# Nanobody variants against a Listeria DUF4440 domain-containing protein

Target, a DUF4440 domain-containing protein from Listeria: MELTKENFQKLDQIHLSFENRHSMKEIIAILSDSYIEITQNGVIKDFSYYKSLKDLGDNTLEIIDYDIKILDETKVLSYYRLKNTSENSYTMRSNIWILENGSWKLTFHQGTKIV

Starting nanobody, numbered sequentially along the chain: QVQLVESGGGVVQPGRSLRLSCAASGFGLKFYDVGWYRQAPGKQRELVASISMFGDTINYADSVKGRFTISRDNSKNTMYLQMNSLKPEDTAVYYCATLATLSGGRIRAVHWGQGTQVTVSS

Predicted structure:
């Protein structure tokens, strides 16, 4: 997989798709075991929190204005605007992806409310 | 435990076809770029075919273009190599592997199968 914004947008779509958010199997598979998240409300969550969930709710999410920064050949920062169509609200998202044993894993996520 | 297991090798006459399979266990193959390598006696191991994680980028060595087809079936956690119009020069041990694409387009194999022998002789 080439290190392009198009390919990383496809990776970020995995955890944002409605189907995957209701099964969790594919979302857990792309999380690093060192995963840390800061929610849009400032709450810290980790891998073990998400490992215990059945779903992430019924929100319909759309990526807007997606881009990346290549930090090095094994680390990529992605950032984008996320529309919650169900609530008609927007947040900014930032992610760090790492190449871990030959597959890309999400190791960090932060959401920021847009007022 | 991560495992790749090849099957479908054998002895065939020139001009015949074989289909190699590579089954993954202990991990989801859908999250990896994958490929087939081969090693002929006295030669270095070479990448003959690769297919990207999303299935949209496929590459072949010049020596196999038009004769070999790589594919993947993520629902079966398996990848394949269809080998048509086989030649004596295709005689080798064939290995499946997961691949990492590094910056500059460099490719590194990460997980390896144990290999399956393909022999093409009259």
């Amino acid at each position: 997989m080439e290190l392009t914004k198009e390919n990383f947008q496809k990776l970020d779509q995995i955890h944002l798709s409605f189907e995957n958010r209701h099964s969790m199997k594919e979302i857990i598979a792309i999380l690093s075991d060192s995963y840390i998240e800061i929610t849009q409300n400032g709450v810290i969550k980790d891998f073990s929190y998400y490992k215990s969930l059945k779903d992430l709710g019924d929100n319909t999410l759309e990526i807007i204005d997606y881009d990346i920064k290549i930090l090095d050949e094994t680390k990529v920062l992605s950032y984008y605007r996320l529309k919650n169509t169900s609530e008609n609200s927007y947040t900014m998202r930032s992610n760090i992806w790492i190449l871990e044993n030959g597959s890309w894993k999400l190791t960090f996520h932060q959401g920021t409310k847009i007022v | 435990q991560v495992q790749l297991v090849e099957s479908g090798g054998g002895v065939v006459q020139p001009g015949r076809s074989l289909r190699l399979s590579c089954a993954a266990s202990g991990f989801g193959l859908k999250f990896y770029d994958v490929g087939w390598y081969r090693q002929a006696p006295g030669k270095q191991r070479e990448l003959v075919a690769s297919i990207s994680m999303f299935g949209d980028t496929i590459n072949y060595a010049d020596s196999v273009k038009g004769r070999f087809t790589i594919s993947r079936d993520n629902s079966k956690n398996t990848m394949y190599l269809q080998m048509n119009s086989l030649k004596p020069e295709d005689t080798a041990v064939y290995y499946c592997a997961t691949l990492a694409t590094l910056s500059g387009g460099r490719i590194r194999a990460v997980h390896w199968g144990q290999g399956t022998q393909v022999t093409v002789s009259s």

Every structure and outcome here came from computational prediction, and none was measured in an assay.

## 1. Aspartate 33 to methionine

Swapping the binder's aspartate 33 to methionine in CDR1 gave a mutant that ranked far worse than the starting design, which remained the current lead. Asp33 had rested against target Met1 and hydrogen-bonded to its backbone. With methionine, the binder could not be placed reliably. The lost hydrogen bond is a plausible cause, since methionine has no comparable polar group.

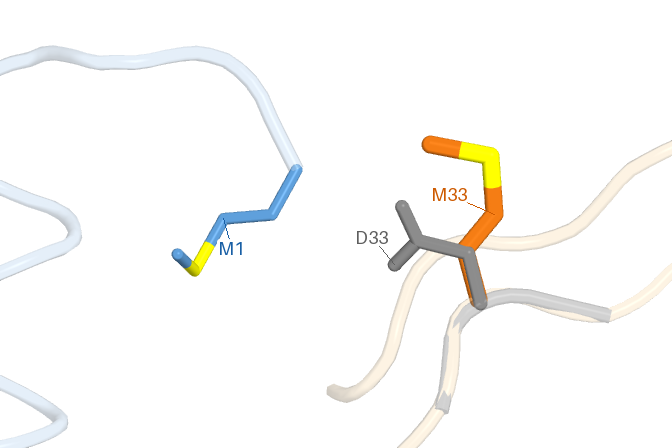
Aspartate 33 to methionine, laid onto the earlier pose near target Met1, with the old side chain gray, the new one orange and the target blue. In every panel, a dashed line is a polar contact in that particular model; a bond that most other predictions lack is treated as absent in the text.

## 2. Tyrosine 32 to tryptophan

Predicted affinity fell sharply on changing tyrosine 32 to tryptophan, and the swap was dropped. In the current lead, this CDR1 ring lay against target Gly102 and Ser103, where a loop meets a strand. The mutant had no dependable binding pose, suggesting that the larger indole could not reproduce the fit of tyrosine.

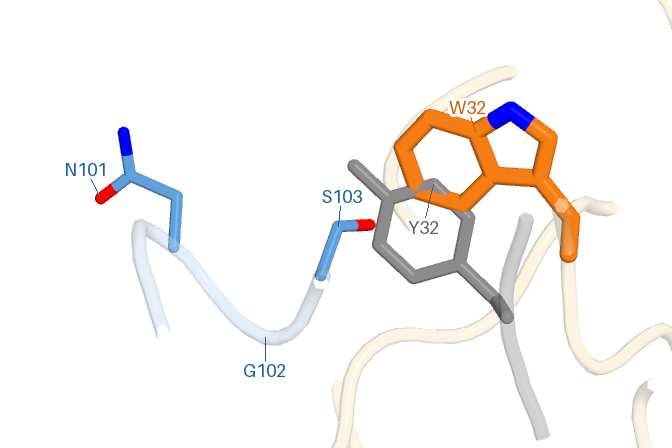
Tyrosine 32 to tryptophan, with target Asn101, Gly102 and Ser103.

## 3. Phenylalanine 54 to tyrosine

The CDR2 swap of phenylalanine 54 to tyrosine ranked far worse and was not kept. Phe54 had contacted target Met1 and the helical residues Lys10 and Leu11, whereas the mutant's placement was uncertain. Tyrosine adds only a hydroxyl, so the site may lack either the room or a partner for that polar group.

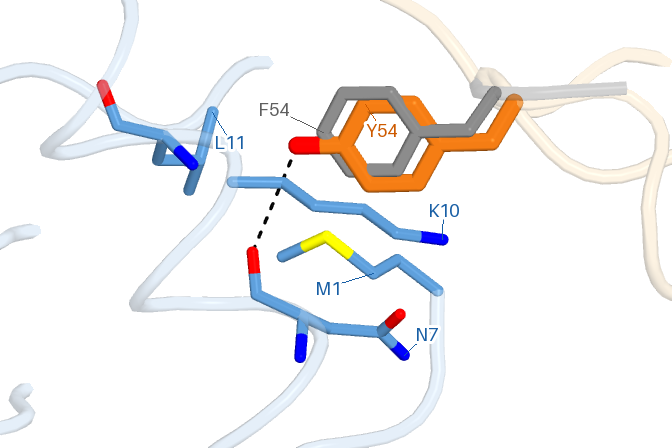
Phenylalanine 54 to tyrosine, with target Met1, Asn7, Lys10 and Leu11.

## 4. Aspartate 56 to tyrosine

Changing aspartate 56 to tyrosine, also in CDR2, lowered predicted affinity, and the current lead stood. Asp56 had formed a salt bridge with target Lys10. The swap removed the charge and added a bulky ring, and because no trustworthy pose emerged, the two effects could not be separated.

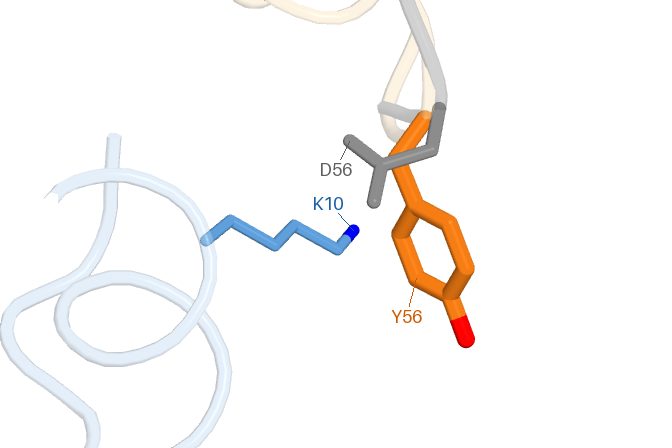
Aspartate 56 to tyrosine, laid onto the earlier pose beside target Lys10.

## 5. Lysine 30 to glycine

The mutant carrying lysine 30 to glycine ranked worse and was set aside. Lys30 in CDR1 had lain against Glu26 on a target helix and formed a salt bridge with it. The glycine mutant was not docked with confidence. Having no side chain to reach Glu26 probably hurt, and glycine may also have loosened the loop.

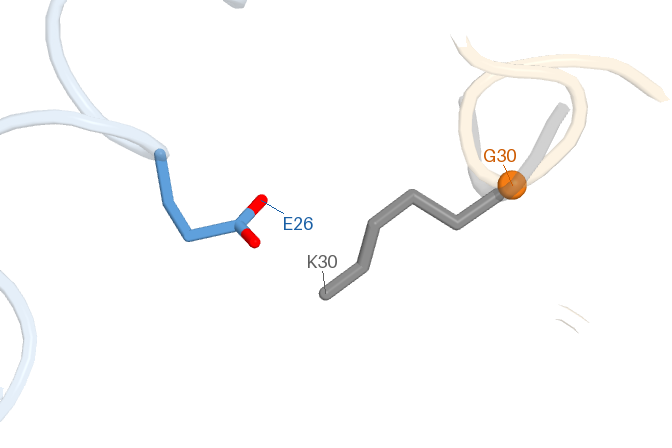
Lysine 30 to glycine, with target Glu26.

## 6. Leucine 102 to arginine

In CDR3, swapping leucine 102 to arginine made predicted affinity fall, so leucine stayed. Binder Leu102 had only grazed target Glu73 and Leu99. Although arginine could in principle pair with the glutamate, the prediction gave no reliable arrangement, and the faint original contacts did not explain the loss.

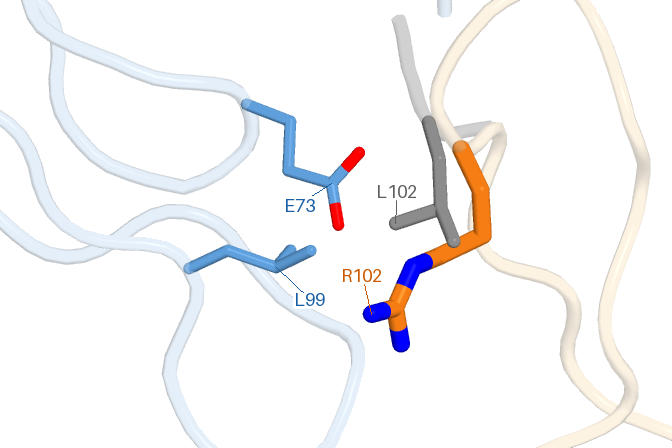
Leucine 102 to arginine, laid onto the earlier pose near target Glu73 and Leu99.

## 7. Glycine 28 to leucine

Swapping glycine 28 to leucine in CDR1 ranked better, and this mutant became the current lead. Gly28 had made no consistent contact, whereas Leu28 lay against Lys25, Glu26 and Ala29 on a target helix. Elsewhere, binder Phe31 gained contact with target Ile14, and binder Asp56 lost its salt bridge to target Lys10. Leucine probably helped by covering the alanine and the nonpolar stems of the charged residues, and the added packing apparently outweighed the lost bridge.

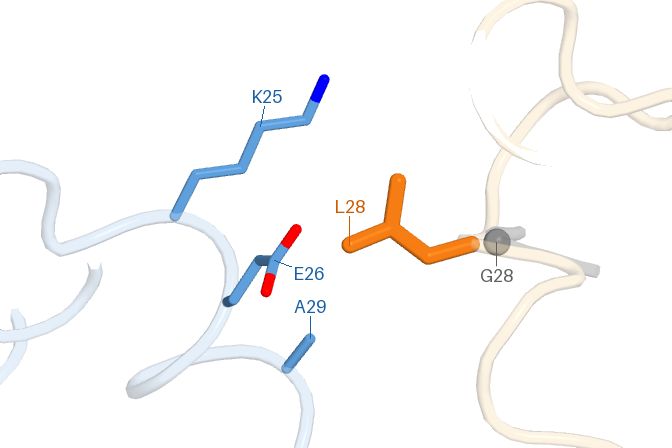
Glycine 28 to leucine, with target Lys25, Glu26 and Ala29.

## 8. Phenylalanine 31 to leucine

The ranking was essentially unchanged by swapping phenylalanine 31 to leucine, and the current lead kept phenylalanine. The CDR1 ring had touched target Ile14, Glu26, Ala29 and Ile30. Leucine retained only Ala29 and Ile30, and binder Leu28 lost contact with target Lys25. A smaller hydrophobic side chain therefore seemed sufficient, perhaps because Ala29 and Ile30 were the important part of this patch.

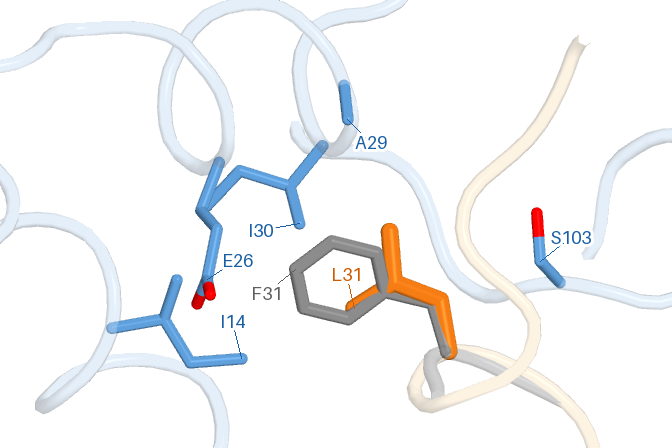
Phenylalanine 31 to leucine, with target Ile14, Glu26, Ala29, Ile30 and Ser103.

## 9. Aspartate 33 to valine

Predicted affinity dropped steeply with the swap of aspartate 33 to valine, which was discarded. The current lead used Asp33 to touch target Met1 and bond to its backbone, but the mutant found no convincing pose. A long and a short nonpolar replacement had now both fared badly, pointing to a need for the polar interaction.

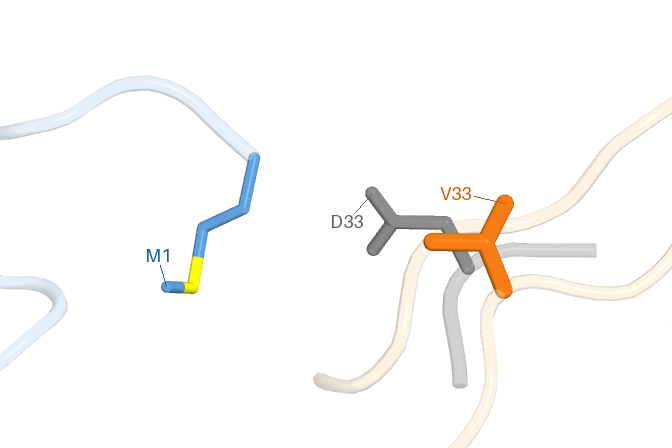
Aspartate 33 to valine, with target Met1.

## 10. Lysine 30 to glutamine

Predicted affinity rose on changing lysine 30 to glutamine, and Gln30 joined Leu28 in the current lead. A hydrogen bond to target Glu26 replaced the salt bridge and packing that lysine had made there. Taken with the glycine mutant, this suggested that position 30 benefited from a side chain able to engage Glu26 but did not need a positive charge. Exposed salt bridges often contribute little because water competes for both partners.

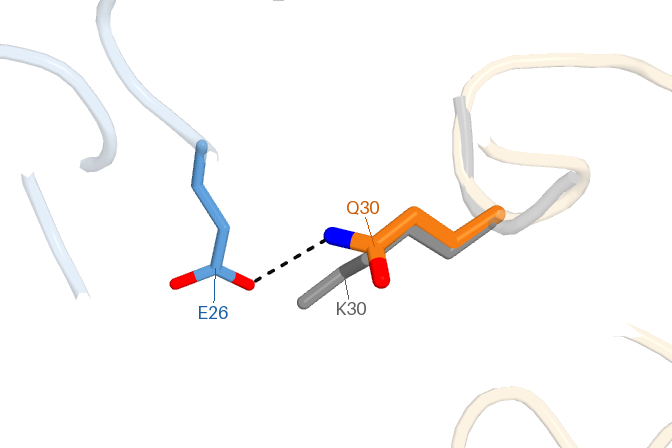
Lysine 30 to glutamine, with target Glu26.

## 11. Phenylalanine 54 to isoleucine

The swap of phenylalanine 54 to isoleucine ranked far below the current lead and was rejected. In that lead, Phe54 sat against target Met1, Asn7, Lys10 and Leu11. No well-defined complex was predicted with isoleucine, whose shorter, branched side chain may have been unable to span the surface covered by the ring.

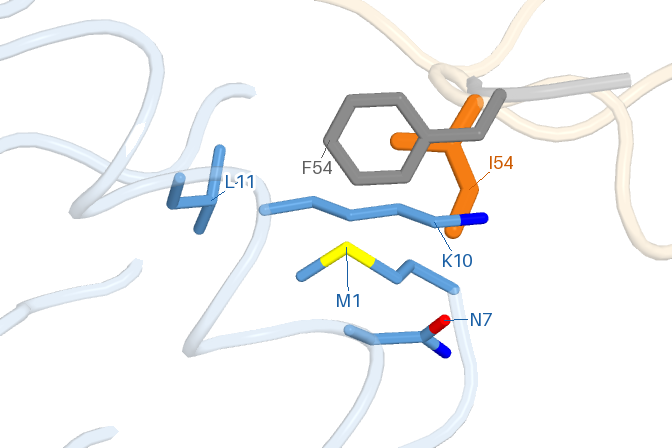
Phenylalanine 54 to isoleucine, with target Met1, Asn7, Lys10 and Leu11.

## 12. Phenylalanine 54 to leucine

Changing phenylalanine 54 to leucine caused a large fall in predicted affinity, leaving the current lead in place. The ring's packing against target Met1 and the adjacent helix again gave way to an uncertain pose. Leucine branches farther from the backbone than isoleucine, so the missing flat ring seemed a likelier cause than the position of the branch.

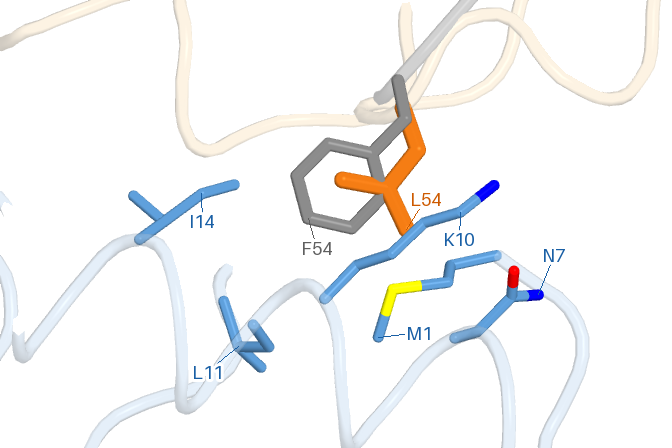
Phenylalanine 54 to leucine, with target Met1, Asn7, Lys10, Leu11 and Ile14.

## 13. Methionine 53 to leucine

The CDR2 mutant with methionine 53 changed to leucine ranked far worse and was not carried forward. Met53 had reached target Leu11, while Leu53 touched target Met1 instead. A new hydrogen bond from the backbone of binder Phe31 to target Ser103 did not compensate. The longer, unbranched methionine may have been needed to reach Leu11 without disturbing its neighbors.

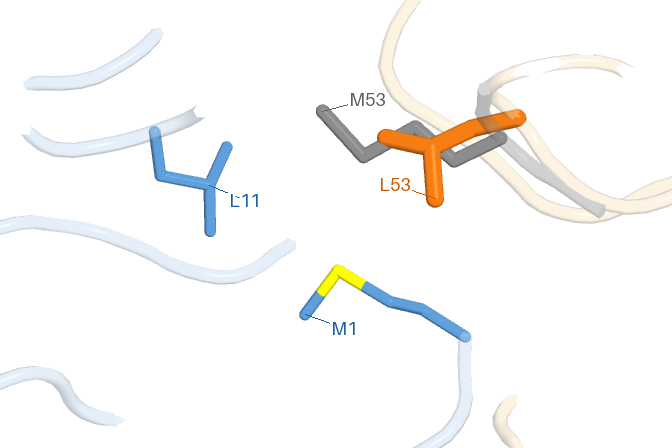
Methionine 53 to leucine, with target Met1 and Leu11.

## 14. Phenylalanine 54 to glutamine

Swapping phenylalanine 54 to glutamine sent predicted affinity far down, and the current lead was retained. A flexible amide replaced the ring that had covered target Met1, Asn7, Lys10 and Leu11, and the binding mode became unclear. With tyrosine, isoleucine and leucine also strongly disfavored, the site appeared to need both the shape and the nonpolar character of phenylalanine.

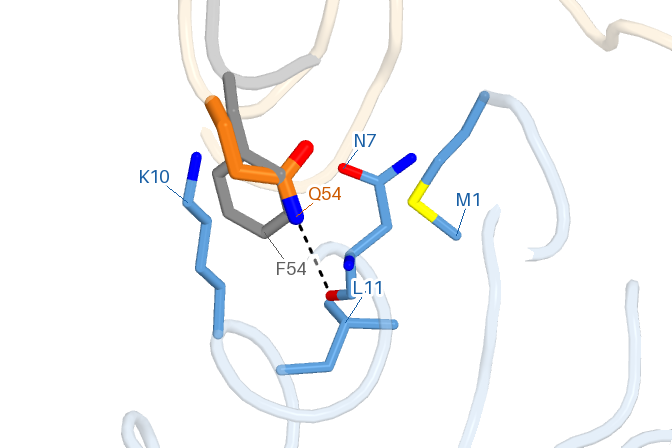
Phenylalanine 54 to glutamine, with target Met1, Asn7, Lys10 and Leu11.

## 15. Serine 103 to asparagine

In the binder's CDR3, serine 103 to asparagine ranked about level with the current lead and was not adopted. The serine had touched target Glu73 and hydrogen-bonded to it through both backbone and side chain. Asparagine lost those bonds but stayed against Glu73 and reached target Leu3. The extra packing may have roughly offset the lost polar contacts.

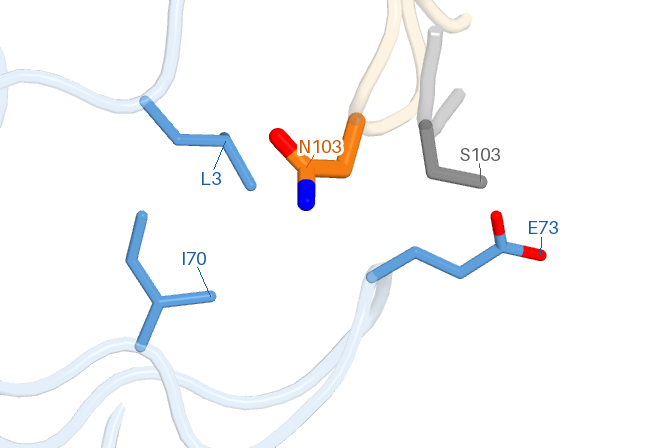
Binder serine 103 to asparagine, with target Leu3, Ile70 and Glu73.

## 16. Tyrosine 32 to serine

The swap of tyrosine 32 to serine ranked far worse, so tyrosine was kept. Ser32 hydrogen-bonded to the backbone of target Gly102 but gave up the ring's packing against target Gly102 and Ser103.

Neighboring contacts shifted as well. Binder Phe31 left target Glu26 and Ala29, met target Leu11 and formed a backbone-to-backbone hydrogen bond with target Trp104, which binder Met53 now also touched. Binder Gln30 lost its bond to target Glu26. Since tryptophan had also been disfavored, a ring of tyrosine's size may have held CDR1 in register.

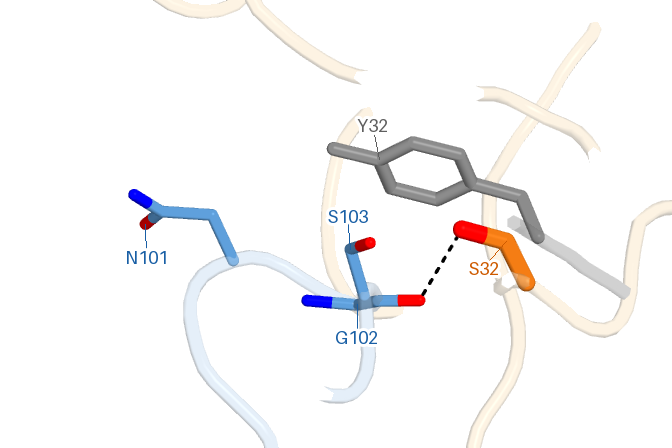
Tyrosine 32 to serine, with target Asn101, Gly102 and Ser103.

## 17. Serine 103 to leucine

Changing the binder's serine 103 to leucine raised predicted affinity, and the mutant became the current lead. Leucine gave up the hydrogen bonds to target Glu73 while still touching that residue, and it added contacts with target Leu3 and Ile70. Asparagine, similar in size but polar, had not engaged Ile70 and had brought no gain. Hydrophobic packing against this patch was thus the likely benefit.

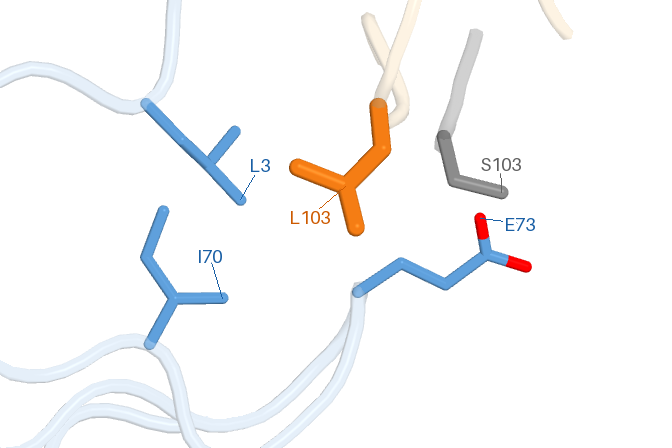
Binder serine 103 to leucine, with target Leu3, Ile70 and Glu73.

## The final design

The best design combined glycine 28 to leucine, lysine 30 to glutamine and serine 103 to leucine. It ranked far better than the start, and its interface was predicted with confidence.

Final sequence: QVQLVESGGGVVQPGRSLRLSCAASGFLLQFYDVGWYRQAPGKQRELVASISMFGDTINYADSVKGRFTISRDNSKNTMYLQMNSLKPEDTAVYYCATLATLLGGRIRAVHWGQGTQVTVSS

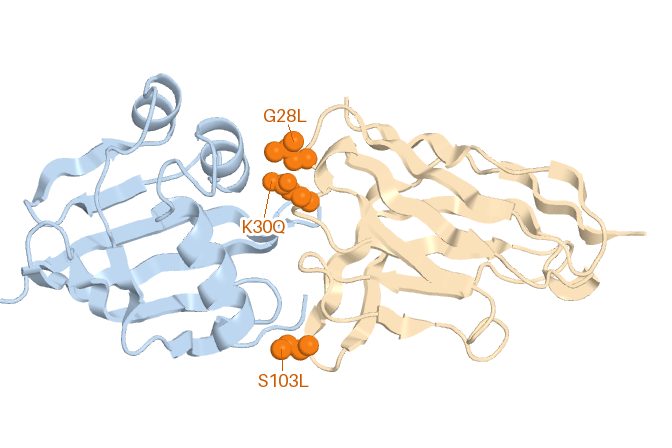
The whole final complex, with the target pale blue, the binder pale orange and the side chains that differ from the start as orange spheres.

## What the predictions favored

The binder positions least tolerant of change were 32, 33, 53 and 54. The predictions favored tyrosine at 32 against target Gly102 and Ser103, aspartate at 33 bonded to the backbone of target Met1, methionine at 53 reaching target Leu11, and phenylalanine at 54 across target Met1 and the nearby helix. Every replacement tried at these positions ranked far worse, even the conservative ones.

Gains came from around this core: leucine at 28 against the target helix bearing Ala29, a neutral hydrogen-bonding glutamine at 30 facing target Glu26, and leucine at 103 against target Leu3 and Ile70. Position 31 accepted either phenylalanine or leucine. Binder Thr101 bonded to the backbone of target Met1, Arg106 paired with target Glu73, and Val110 lay against target Asn101 and Gly102, but these positions were not varied.

The predictions argued against nonpolar residues at 33, altered rings at 32 or 54, leucine at 53, glycine at 30, tyrosine at 56 and arginine at 102. Overall, they favored preserving the closely fitted core and adding hydrophobic contact where small binder residues faced nonpolar target surface.